Designing a nanobody against ribosomal protein L18

The target is 50S ribosomal protein L18 from flowering plants (Mesangiospermae). Its binding site combines strands, loops and parts of helices, with hydrophobic side chains lying among lysines and arginines.

Target sequence: MVIPPPVRAPRVTQFLKPYVLKMHFTNQYVNAQVTHSPTATVASAASSQEKALRSTMENTRDVAAAAKIGKILGERLLLKDIPAVTVFLNRNQKYHGKVKAVIDSLREVGIKII

Starting nanobody (VHH): QVQLQESGGGLVQAGGSLRLSCAASGRTSDIIAMAWFRQTPGKEREFVAAINLQIGIELYADSVKGRLTISRGNAKNTVSLQMNVLKPDDTAVYYCAALIYEYGRRYTYWGQGTQVTVSS

Modelled complex:
Amino acid sequence: MVIPPPVRAPRVTQFLKPYVLKMHFTNQYVNAQVTHSPTATVASAASSQEKALRSTMENTRDVAAAAKIGKILGERLLLKDIPAVTVFLNRNQKYHGKVKAVIDSLREVGIKII
Amino acid sequence: QVQLQESGGGLVQAGGSLRLSCAASGRTSDIIAMAWFRQTPGKEREFVAAINLQIGIELYADSVKGRLTISRGNAKNTVSLQMNVLKPDDTAVYYCAALIYEYGRRYTYWGQGTQVTVSS
Repeated sequence: MVIPPPVRAPRVTQFLKPYVLKMHFTNQYVNAQVTHSPTATVASAASSQEKALRSTMENTRDVAAAAKIGKILGERLLLKDIPAVTVFLNRNQKYHGKVKAVIDSLREVGIKII
Repeated sequence: QVQLQESGGGLVQAGGSLRLSCAASGRTSDIIAMAWFRQTPGKEREFVAAINLQIGIELYADSVKGRLTISRGNAKNTVSLQMNVLKPDDTAVYYCAALIYEYGRRYTYWGQGTQVTVSS
């Protein structure tokens, strides 16, 4: 007779998982990705350079583009069962403009920010 | 090498308030967020609240939303947990945590905990 292993409470472990948001803004594009930091692997990403997204966007580099990319990234994260990310801003990034738009859109989709 | 010291725990009547504090020392320059967790005997630690120190975003567990408030303390790398309208179910050891981002990795450091007991 096999006893199934106990189910762990996912809320604590999900919020402590080492997923980190990285954002890169060029003169032409908005790029955002979430990495699993110990392995340096990309868990999910979204970019206004993507063919499917660029064809639906009139401007690929403004605050509205950043908001759309944040929403899309959030949706992709939820599909991968990644409910939370850590935000670490580089020295040249501040919580306003495009940075704020990406982060706020992630939150609106349901991604927890810590 | 980050050390965390919690304070402010104690005994309080249901409906009352407490304010917990956590101070970080050591190599604190890489702390990006601080958080509170709590634990009752026989259960896993439960997330309570967190604050990102770069962007000011606060996150709360649903069970404490509206009653508990995390905020920055007066001193650098200090956070507080204001606990209002306390219920017996809030009885637990409360742990401070510091989230550190270093060389592309996120690490978590824990304090020793402070007991909060809410009597009926």

All structures and binding changes described here are computed predictions rather than experimental observations. Residues are numbered sequentially along each chain, not by an antibody scheme.

At the start, the binder's CDR2 loop lies against target Val87, Leu89, Tyr95 and the C-terminal Ile114. CDR1 meets target Thr86 and Phe88, CDR3 reaches target Val20 and Ser37, and framework aromatics cover target Phe15 and Leu16. Each trial modifies the current lead, the best design so far.

1. With Tyr103Asp+Arg106Leu, the modelled interface improves, and both changes are carried forward. Binder Arg106 hydrogen-bonds to target Leu16, Lys17, Ser37 and Thr86, whereas leucine rests against target Pro18, Val20 and Thr86. This largely nonpolar patch plausibly suits leucine, although binder position 103, which has no stable contact before or after, may also contribute.

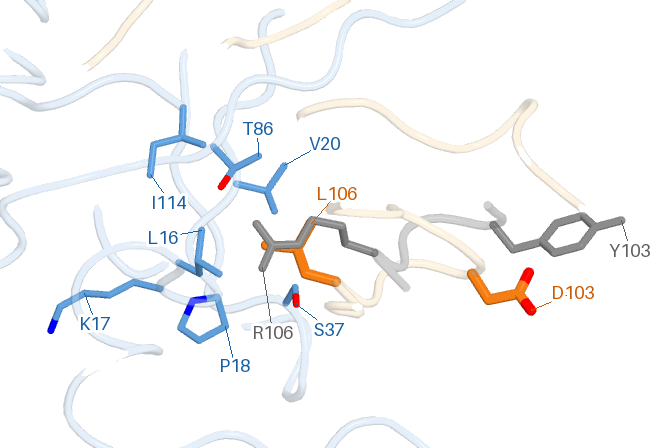
Arg106Leu+Tyr103Asp with target Pro18, Val20 and Thr86, showing old side chains in gray, new ones in orange and target residues in blue. In every panel, a dashed line is a polar contact in that particular model; the text counts only contacts that most of the models share.

2. Ile32Leu+Leu99Phe+Gly104Arg scores far below the current lead. Each position keeps its target partners: Thr86 and Phe88 for binder 32, Leu16 for 99, and Ser37 for the backbone of 104. However, the binder shifts, and its Phe37 leaves target Leu16. Added bulk may be responsible, but the local contacts do not explain the loss.

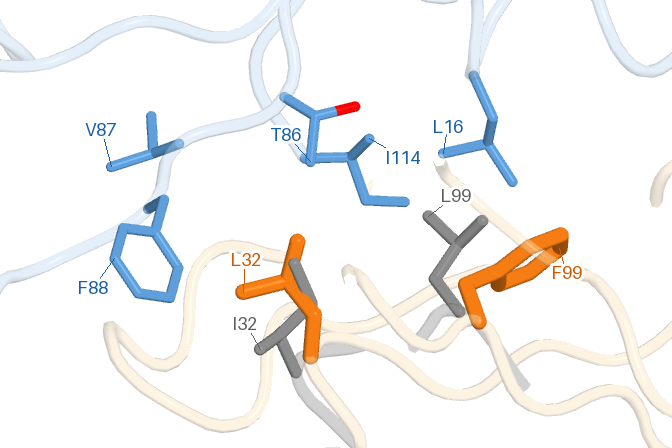
Ile32Leu+Leu99Phe with target Leu16, Thr86 and Phe88.

3. Ile55Thr+Ile57Asp+Leu106Phe is strongly disfavored by the calculation, which finds no reliable binding arrangement. In the lead, binder Ile55 nestles among target Val87, Leu89, Tyr95 and Ile103, while binder Ile57 meets target Tyr95, Arg107 and Ile113. Polar replacements probably cover this mostly hydrophobic surface poorly.

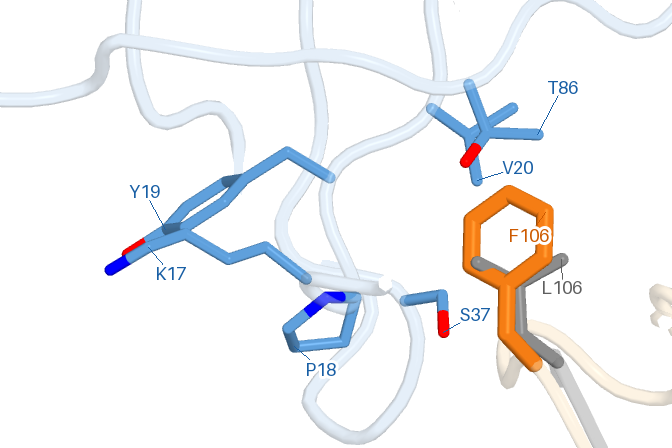
Leu106Phe laid onto the lead's pose, with target Pro18, Val20 and Thr86.

4. The modelled interface deteriorates sharply with Leu99Pro+Tyr101Gln+Thr108Val. Binder Tyr101 lies against target Val20 and Phe88, but glutamine only grazes target Val20 and Ser37. Binder Pro99 keeps target Leu16 and adds Phe15, while binder position 108 stays marginal. Losing the aromatic ring is a likely cost.

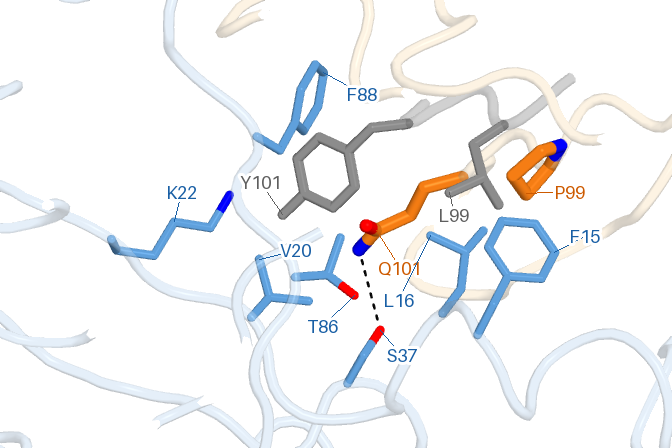
Tyr101Gln+Leu99Pro with target Phe15, Leu16, Val20 and Phe88.

5. Ile57Ser+Leu106Ile+Thr108Val is predicted to be very harmful. The short binder Ser57 loses target Tyr95 and only skims target Arg107 and Ile113. Binder Ile106 keeps target Val20 but loses Pro18 and Thr86, and binder Val108 has no stable partner. The pose moves, and reduced nonpolar burial may explain the result.

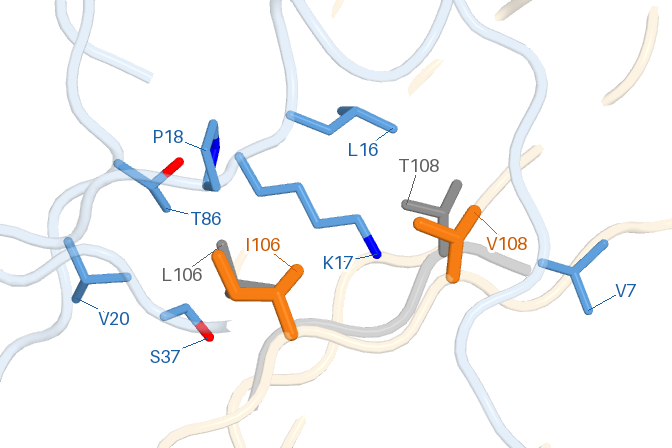
Leu106Ile+Thr108Val with target Val7, Pro18, Val20 and Thr86.

6. Ala50Glu+Arg105Tyr+Thr108Arg scores far below the lead. Binder Glu50 gains a salt bridge to target Lys17, binder Tyr105 meets target Lys17, Val20 and Thr86, and binder Arg108 remains peripheral. Yet the pose shifts, and binder Asn52 loses its hydrogen bonds to the backbone of target Val87 and Ile114. The new contacts apparently fail to repay those displaced.

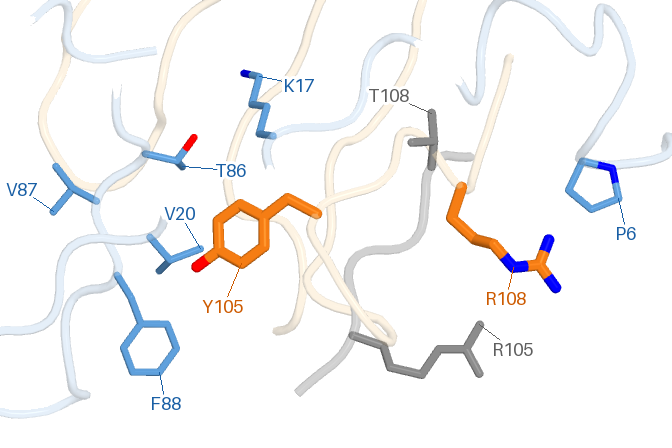
Arg105Tyr+Thr108Arg with target Pro6, Lys17, Val20 and Thr86, the old binder laid onto the new pose.

7. The calculation strongly disfavors Gln54Asn+Leu99Ala+Gly104Ser and cannot place the binder with confidence. In the lead, binder Gln54 hydrogen-bonds to the backbone of target Leu89, binder Leu99 covers target Leu16, and the backbone of binder Gly104 bonds to target Ser37. Shorter side chains at 54 and 99 may fail to reach their partners.

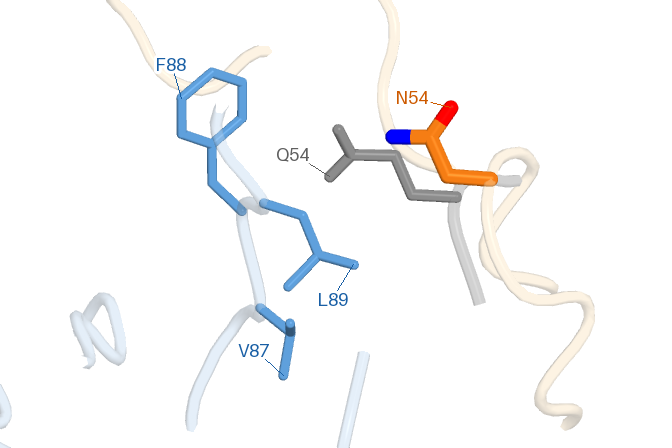
Gln54Asn laid onto the lead's pose, with target Val87, Phe88 and Leu89.

8. Ile55Trp+Leu99Val+Leu106His is predicted to be severely harmful, and no dependable complex emerges. All three changes alter aliphatic side chains that touch the target. Tryptophan may be too large for the space between target Val87, Leu89, Tyr95 and Ile103, though its effect cannot be separated from the others.

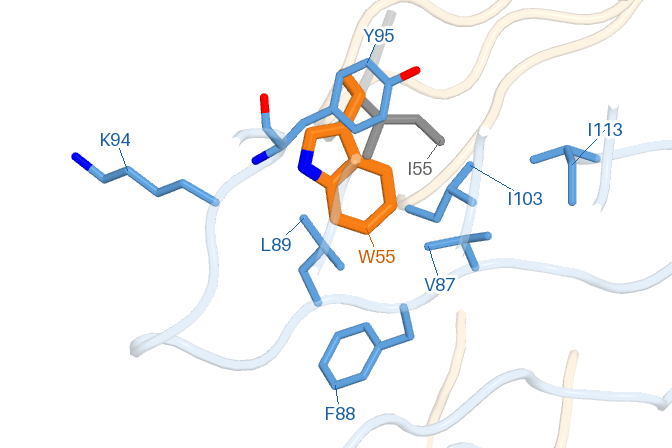
Ile55Trp laid onto the lead's pose, with target Val87, Leu89, Tyr95 and Ile103.

9. Asp30Gly+Gly104Asp+Thr108Val is favored by the calculation and becomes the current lead. Binder Asp104 exchanges glycine's backbone hydrogen bond to target Ser37 for a salt bridge with target Lys22. Binder Val108, where threonine makes only glancing contact, touches target Ala9 and forms a backbone hydrogen bond with target Val7. Binder position 30 stays out of steady contact. Charge pairing is an attractive explanation, especially as Val108 also appears in two disfavored variants, but no change is tested alone.

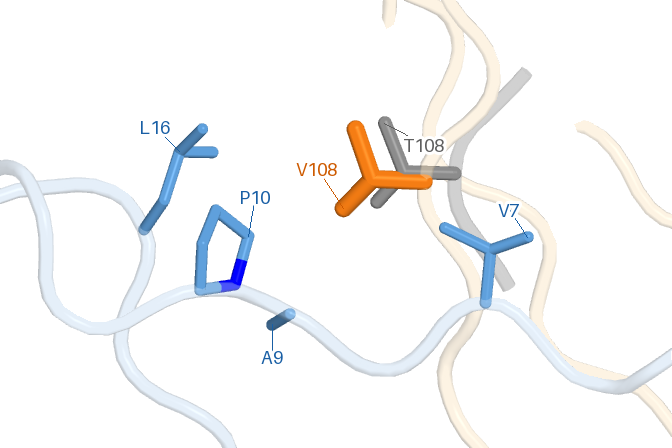
Thr108Val with target Val7, Ala9, Pro10 and Leu16.

10. With Gln54Glu+Leu106Ala+Tyr109Arg, the modelled interface deteriorates greatly. Binder position 54 loses target Leu89, binder 106 loses target Val20, Ser37 and Thr86, and binder 109 loses target Pro4. The pose also moves. Glutamate lacks glutamine's side-chain hydrogen-bond donor and alanine lacks leucine's reach, either of which could matter.

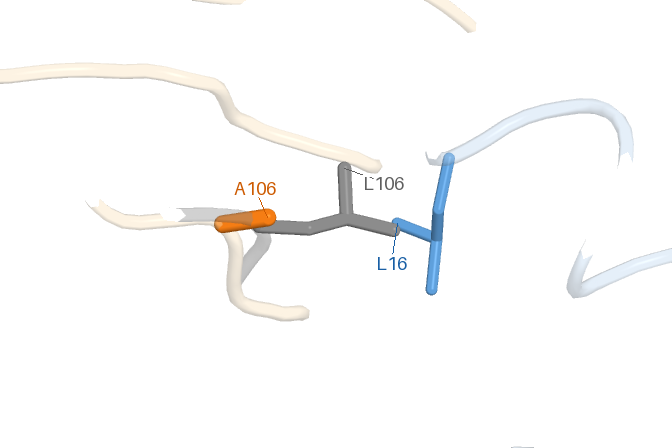
Leu106Ala with target Leu16, the old binder laid onto the new pose.

11. Asn52Asp+Tyr101Leu+Tyr107Ile scores far below the lead, leaving the binder's placement uncertain. Binder Asn52 normally bonds to the backbone of target Val87 and Ile114, and aspartate would put negative charge near the target's C-terminus. The tyrosine changes also remove rings that meet target Val20 and Phe88 (binder 101) and target Pro6 and Val7 (binder 107).

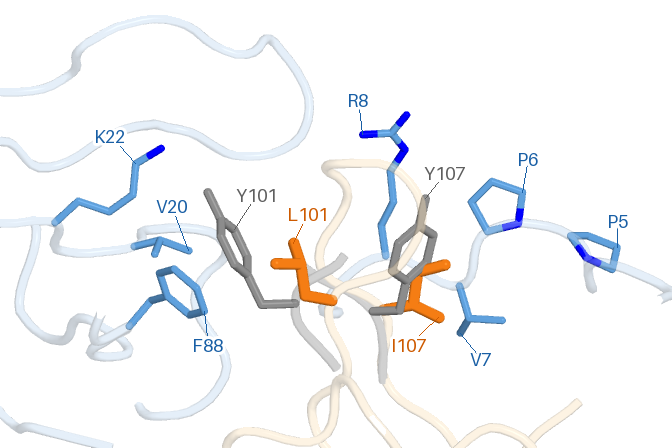
Tyr101Leu+Tyr107Ile laid onto the lead's pose, with target Pro6, Val7, Val20 and Phe88.

12. Ile55Ser+Arg105Val+Leu106Glu is heavily disfavored, with no trustworthy model of the complex. Removing binder Arg105 might relieve repulsion from nearby target Arg8. Any such benefit is probably outweighed by placing serine and glutamate against two largely hydrophobic patches.

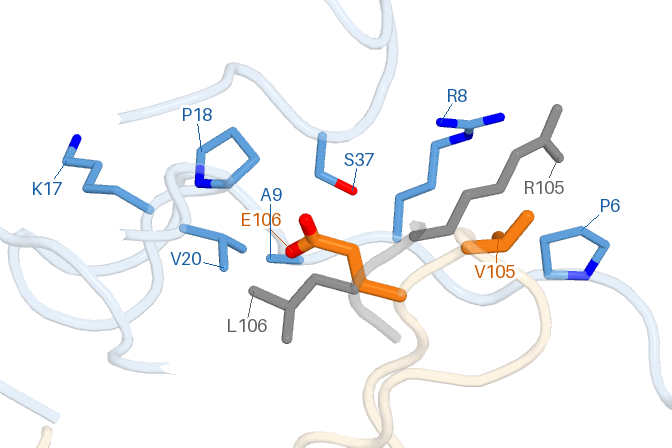
Leu106Glu+Arg105Val laid onto the lead's pose, with target Arg8, Pro18 and Val20.

13. Leu99Phe+Leu106Lys+Tyr107Trp is predicted to do substantial harm, and the binder finds no convincing position. Binder Lys106 would bring charge beside target Val20, on an already basic surface. Larger rings at binder 99 and 107 may also crowd target Leu16, Pro6 and Val7.

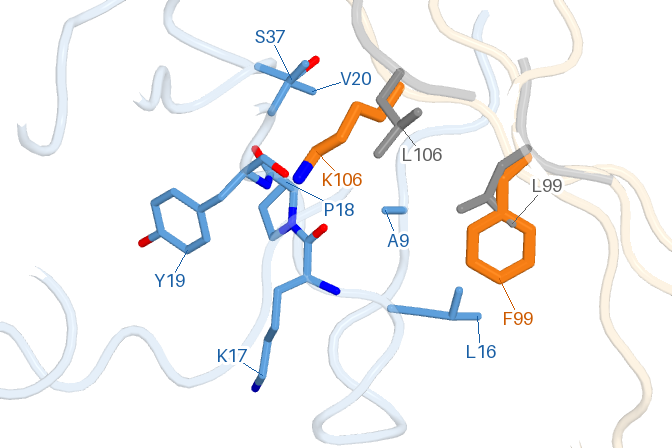
Leu106Lys+Leu99Phe laid onto the lead's pose, with target Leu16, Lys17, Pro18 and Val20.

14. The calculation strongly disfavors Arg27Ser+Ile55Leu+Leu106Val. Binder Leu55 keeps isoleucine's partners, and binder position 27 loses only a faint contact with target Met1. Binder Val106 meets target Pro18 but gives up Val20, Ser37 and Thr86 as the pose shifts. Hydrophobicity alone seems insufficient, so length and branching probably matter too.

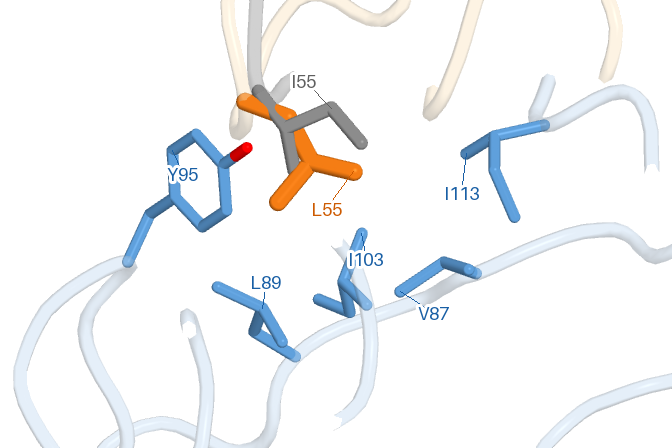
Ile55Leu with target Val87, Leu89, Tyr95 and Ile103.

15. Ser29Gly+Ile32Ala+Ala33Thr scores above the current lead, and all three CDR1 changes are kept. Binder Ala33 only brushes target Ile114, whereas threonine rests against it and hydrogen-bonds to its backbone. Binder Ala32 keeps target Phe88 but releases Thr86, and binder position 29 has no stable contact either way. Threonine's hydroxyl and methyl groups seem suited to this chain end, though the neighboring changes may help.

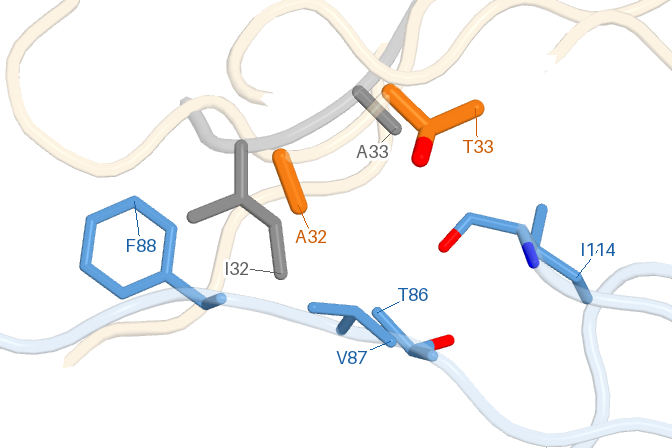
Ile32Ala+Ala33Thr with target Thr86, Phe88 and Ile114.

16. With Thr33Ala+Asp103Tyr+Val108Thr, which restores three starting residues, the modelled interface deteriorates sharply. Binder position 33 loses its hold on target Ile114, and the pose shifts. Binder 103 still lacks a steady partner, and binder 108 makes only light contact before and after. This supports a role for binder Thr33 without isolating it.

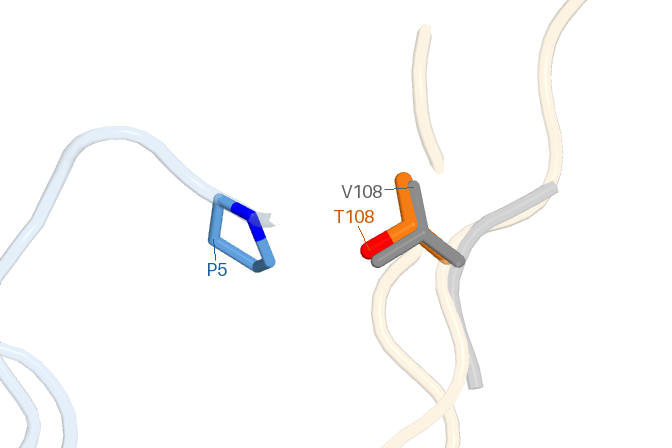
Val108Thr with target Pro5, the old binder laid onto the new pose.

The best design is that of trial 15, which carries Ser29Gly+Asp30Gly+Ile32Ala+Ala33Thr+Tyr103Asp+Gly104Asp+Arg106Leu+Thr108Val. It scores far above the start, and its interface is predicted with confidence.

Final sequence: QVQLQESGGGLVQAGGSLRLSCAASGRTGGIATMAWFRQTPGKEREFVAAINLQIGIELYADSVKGRLTISRGNAKNTVSLQMNVLKPDDTAVYYCAALIYEDDRLYVYWGQGTQVTVSS

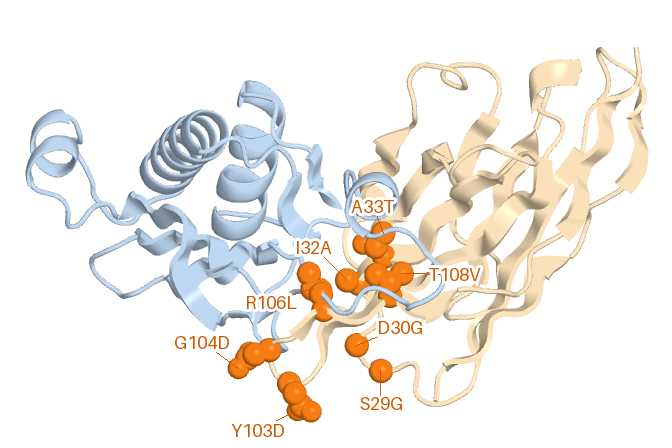
The final complex, with the target in pale blue, the binder in pale orange and side chains that differ from the start as orange spheres.

The predictions favor closely fitted nonpolar side chains on this target. Binder Ile55 sits among target Val87, Leu89, Tyr95 and Ile103, with binder Ile57 against target Arg107 and Ile113. Binder Leu106 covers target Pro18, Val20 and Thr86, and the ring of binder Tyr101 spans target Val20 and Phe88. Binder Phe37, Phe47 and Leu99 cover the target's Phe15 and Leu16 loop.

They also favor neutral hydrogen-bonding groups facing the target backbone: binder Thr33 at target Ile114, binder Asn52 at target Val87 and Ile114, and binder Gln54 at target Leu89. An acidic side chain at binder 104 complements target Lys22.

Because every trial combines changes, the cautions are inferences. The calculation disfavors variants that make binder 55 or 57 polar, reshape binder Ile55, Leu99 or Leu106, remove the ring at binder 101, or gain new contacts at the expense of CDR2's hydrogen bonds to the target backbone.